The target was a DNA-binding protein from Thermoproteaceae, or possibly one domain of it: MTLRYIAEGRLVGGRCTRCGGAFFPYSPICIHCGGEARPEEVPRSGVVLSYSVVHVSNGRFKTPYTVAIAKFGDFQLPGYVKEGPVDIGDEVVWEVGELEGDRWYYFRRLR

The starting binder was a nanobody (VHH): QVQLAESGGGLVQPGGSLRLSCSASGGIDDFFYVGWYRQAPGKQRELVASIYLPILDVTNYADSVKGRFTISRDNVEKRVYLEMNNLKPEDTAVYYCNAIRDMEGYWGQGTQVTVSS

Both chains are numbered sequentially, without antibody numbering. The site was largely nonpolar. Binder F32 in CDR1 lay against target L3, F24, P25, W104 and Y105, while CDR2 covered target F24, F61, V67 and the strand from P78 to Y80. CDR3 reached target Y5, P25 and S27, and framework Y37 met target I31. All structures and binding effects here came from computation rather than measurement.

The first mutant, N98T/R101K, came out ahead in the prediction and became the running best. Both CDR3 positions only grazed the target, 98 at I31 and 101 near M1, before and after. The gain may have been indirect: binder Y33 moved from target P25 to I31, and binder Y37 formed hydrogen bonds to target H32 and the I31 backbone.

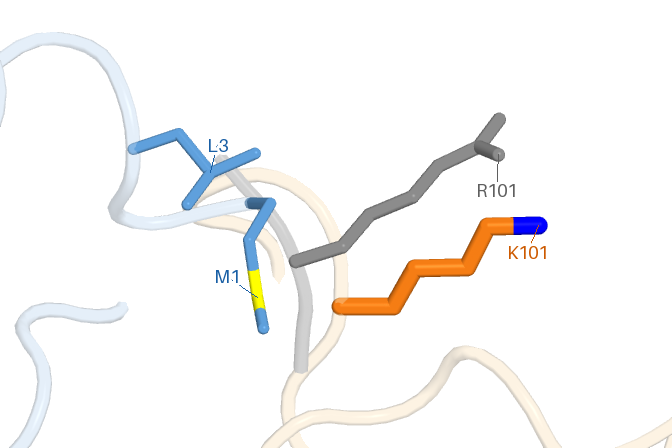
R101K near target M1 and L3, with the old side chain gray, the new one orange and target residues blue. These views use one predicted model apiece and draw its polar contacts as dashes; the text counts only contacts that most of the models share.

Y33G/L56I ranked far worse. Binder Y33 had rested on target I31, and L56 in CDR2 on target F61, V67, G79 and Y80. The mutant could not be placed reliably. Losing an entire ring seemed more drastic than rearranging a leucine's branches, but the swaps were not separated.

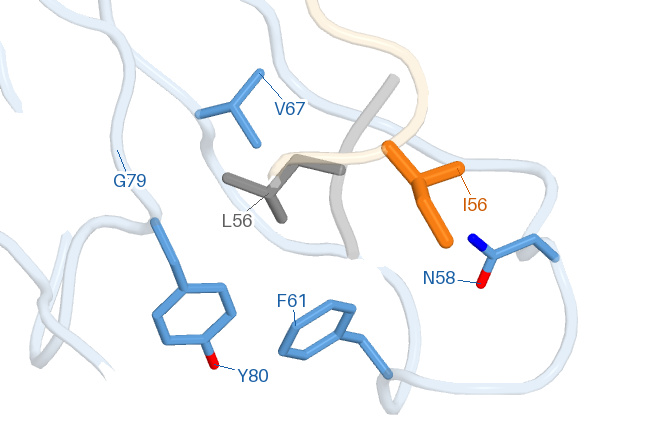
L56I overlaid on the earlier design's pose, with target F61, V67, G79 and Y80.

With L56M/M103L, predicted affinity was about the same, and neither swap was kept. M56 held target F61 and V67 while trading G79 and Y80 for Y65. In CDR3, L103 held target Y5 while trading Y26 for M1 and T2. Both positions apparently had room for another nonpolar shape.

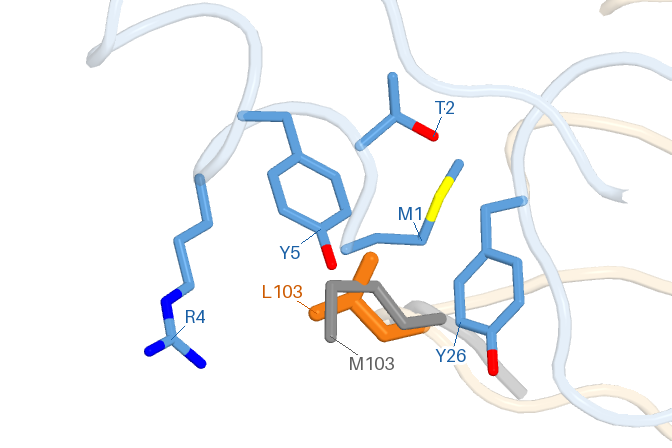
M103L among target M1, T2, Y5 and Y26.

Y52R sent computed binding down sharply. This CDR2 tyrosine had lain against target P78 and hydrogen-bonded to the target's F24 backbone. With arginine, no dependable binding mode emerged. A flexible, charged side chain was probably a poor substitute for a ring in such nonpolar surroundings.

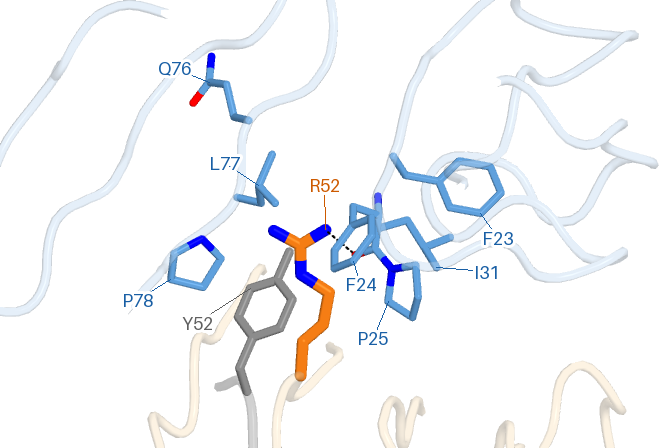
Y52R beside target F23, F24, P25 and P78.

Predicted affinity was lower for Y33S/M103H. S33 made no lasting contact where tyrosine had met target I31, whereas H103 retained target Y5 and Y26 and added a hydrogen bond to the Y26 backbone. The binder shifted, losing its Y52 hydrogen bond and the contacts of its I100 with target F23 and S27. The new polar contact apparently did not repay these losses.

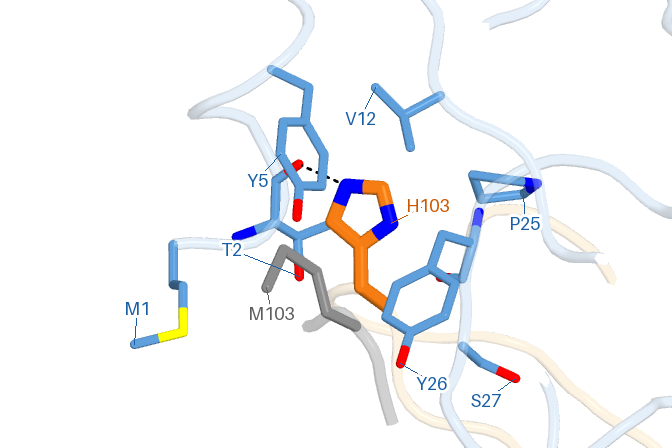
M103H with target Y5, P25, Y26 and S27.

F32L/D102A came out behind in the prediction. The smaller L32 kept target P25 and reached T2, but gave up F24 and W104, plausibly because leucine could not span the aromatic cluster. In CDR3, D102 had hydrogen-bonded to the target's M1 backbone, while A102 used its own backbone to bond to T2. Binder W107 also left target H32.

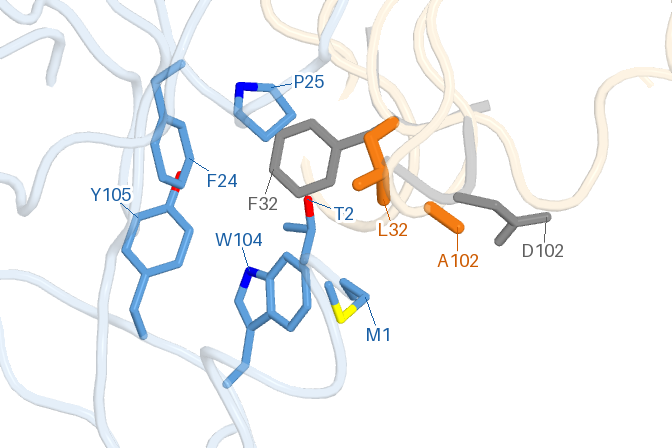
F32L/D102A near target M1, T2, F24, P25 and W104.

For Y52V/I100Y, predicted affinity decreased greatly, and the model found no convincing placement. Valine removed the ring beside target P78 and its hydrogen-bonding hydroxyl. Tyrosine added bulk where CDR3's I100 had fitted among target F23, P25, S27 and I31. A gap, crowding or both could have been responsible.

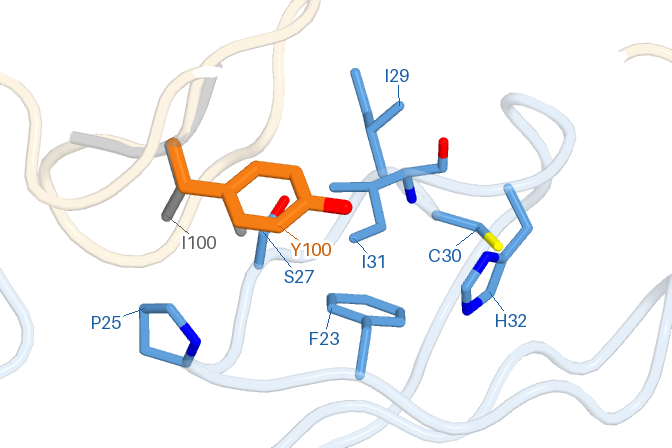
I100Y overlaid on the earlier design's pose, with target F23, P25, S27 and I31.

I55P ranked better and was carried forward. In CDR2, isoleucine had touched target F61 and W104, and proline kept only F61. Binder M103 gained target R4, while binder Y52 lost its hydrogen bond, which was evidently dispensable. These contacts did not explain the gain, though proline may have stiffened the loop in a useful shape.

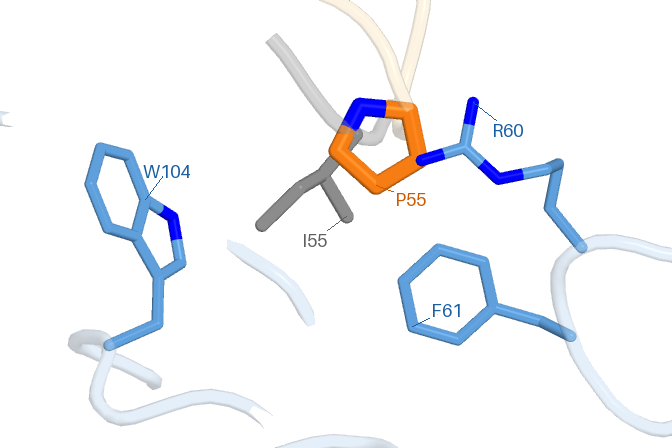
I55P beside target R60, F61 and W104.

F32Y/I100T fell far behind in the prediction, with no trustworthy pose. Binder F32 had been surrounded by target M1, L3, F24, P25, W104 and Y105, and binder I100 still lay among target F23, P25, S27 and I31. Each swap brought a hydroxyl into a mostly nonpolar contact, which can be costly without a hydrogen-bonding partner.

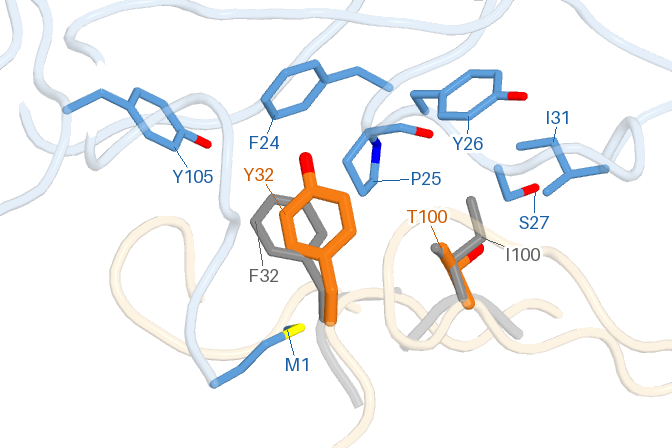
F32Y/I100T overlaid on the earlier design's pose, with target F24, P25, S27, I31 and Y105.

Computed binding went up with L56V/K101R, making it the running best and restoring the original arginine. V56 kept target F61 and exchanged V67 and G79 for Y65. R101 had no stable contact, where lysine had brushed target M1. Binder P55 gained target W104 and a backbone hydrogen bond to target R60, so the shorter valine may have let CDR2 settle better, although it was not tested alone.

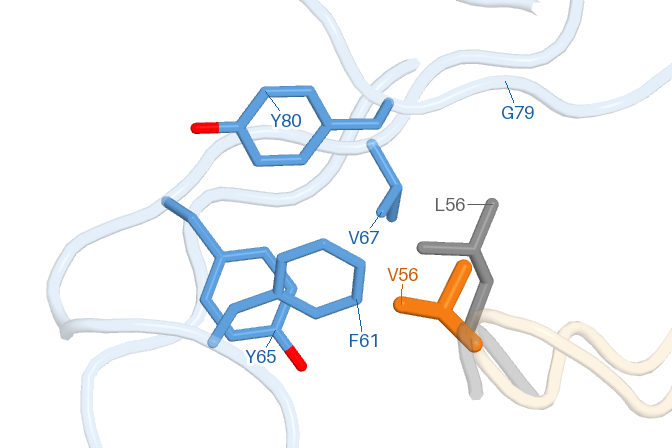
L56V with target F61, Y65, V67, G79 and Y80.

P54K/I100T ranked worse. CDR2's P54 had rested on target M1, whereas lysine only skimmed target W104. T100 kept target P25 but lost F23, S27 and I31, suggesting that threonine was too small or too polar to fill isoleucine's place. Binder D102 also lost its packing against target R4.

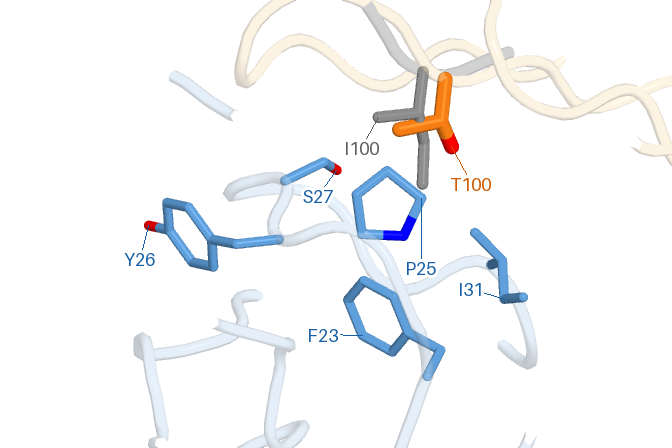
I100T among target F23, P25, S27 and I31.

Predicted affinity was much lower for Y33G/I100V, whose position on the target was uncertain. Both original side chains had touched target I31, and I100 also covered target F23, P25 and S27. Trimming the two together probably left too little surface against this patch.

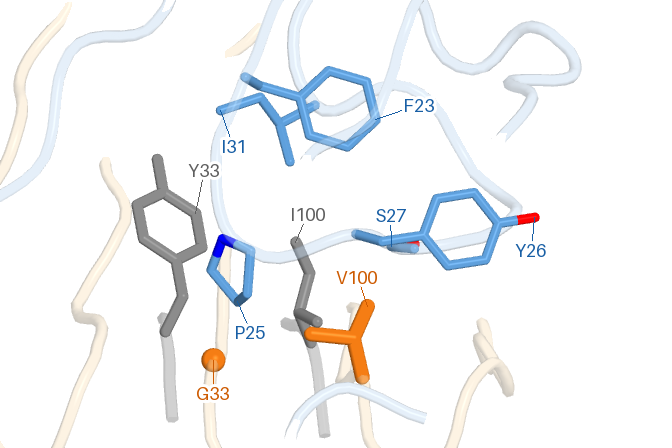
Y33G/I100V with target F23, P25, S27 and I31.

V58Y left computed binding essentially unchanged and was set aside. The larger CDR2 side chain kept target I69 and P78, added V67 and hydrogen-bonded to target S50. However, binder P54 lost target M1, and binder P55 lost target F61 and its bond to R60. Gains at one end of the loop seemed to cancel losses at the other.

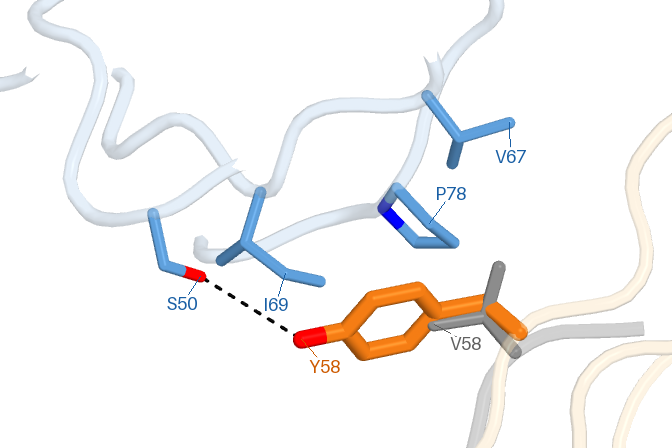
V58Y beside target S50, V67, I69 and P78.

D102Y lowered predicted affinity by a wide margin. Aspartate had touched target L3 and R4 and hydrogen-bonded to the R4 backbone, whereas tyrosine kept only L3. CDR2 also lost contacts with target M1, R60 and F61. A small acidic side chain probably suited the arginine's neighborhood better than a bulky neutral one.

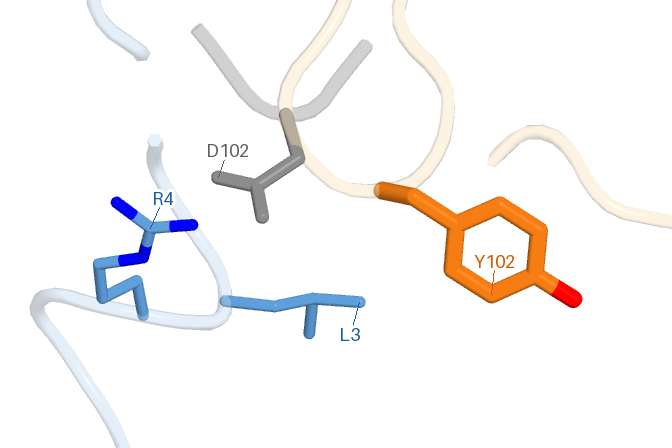
D102Y next to target L3 and R4.

With G105P, computed binding went down steeply. This CDR3 glycine had made a backbone hydrogen bond to target S27, and the mutant yielded no reliable complex. Proline lacks a backbone NH and forbids many conformations open to glycine, so it may have distorted the loop.

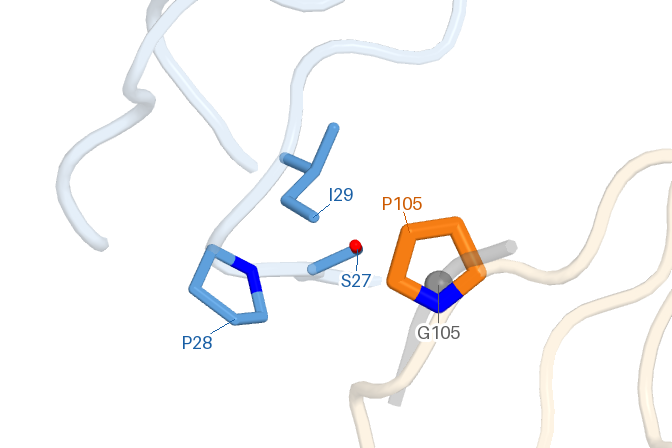
G105P near target S27, P28 and I29.

F32G/Y52M came out far behind in the prediction. Glycine gave up the contacts of binder F32 with target F24, P25 and W104, and the nanobody adopted a different pose. M52 still touched target P78 and added G79, but this apparently could not make up for removing both rings.

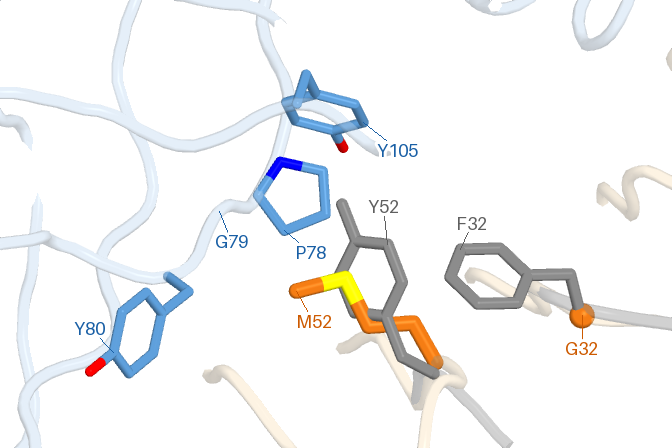
F32G/Y52M with the old binder overlaid on the new pose, showing target P78, G79, Y80 and Y105.

Predicted affinity increased with L53G/V58Y, and both swaps were kept. CDR2's L53 had made no consistent contact, and glycine only brushed target M1. Y58 touched target I69 and P78, as valine had. Binder V56 exchanged target Y65 for Y80, while binder P55 lost target F61 and binder G105 lost its hydrogen bond. Since V58Y alone had been neutral, L53G probably made the difference, perhaps by freeing the loop to accommodate the tyrosine.

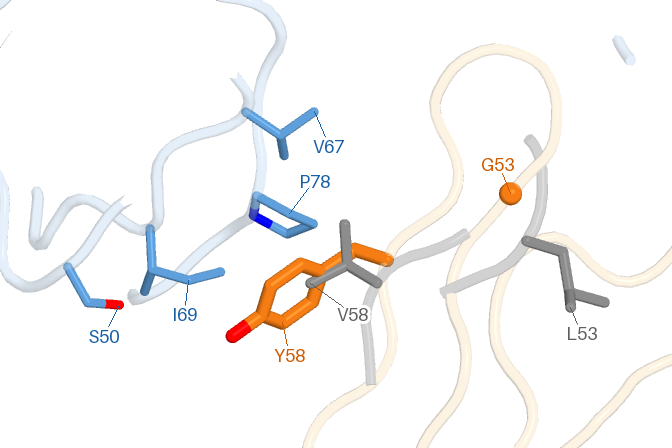
L53G/V58Y with target S50, V67, I69 and P78.

That mutant was the best overall. It differed from the start by L53G/I55P/L56V/V58Y/N98T and ranked far better in the prediction, with a confidently modelled interface.

Its sequence was: QVQLAESGGGLVQPGGSLRLSCSASGGIDDFFYVGWYRQAPGKQRELVASIYGPPVDYTNYADSVKGRFTISRDNVEKRVYLEMNNLKPEDTAVYYCTAIRDMEGYWGQGTQVTVSS

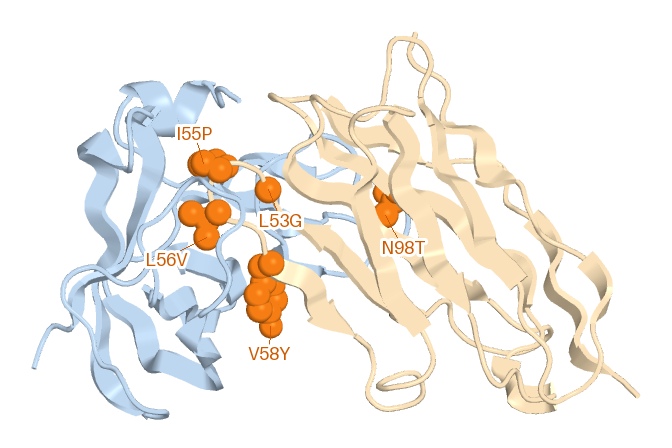
The final complex, with the target pale blue, the binder pale orange and the side chains that differ from the start as orange spheres.

The predictions favored a nonpolar core: binder F32 against target L3, F24, P25 and W104, binder Y52 on target P78, and binder I100 among target F23, P25, S27 and I31. Binder Y33 and Y37 met target I31, with Y37 also supplying hydrogen bonds. Every mutant that replaced F32, Y33, Y52 or I100 lost ground, though only Y52 was changed alone. At the edge, the models favored an acidic binder D102, which finally formed a salt bridge with target R4, and a nonpolar side chain at binder 103 beside target Y5.

CDR2 offered the most room for predicted improvement, with a compact G53, P54, P55 and V56 turn presented to target M1, R60, F61 and W104, and binder Y58 over target I69 and P78. The predictions argued against shrinking the core side chains or making them more polar, and against arginine at binder 52, tyrosine at 102 or proline at 105.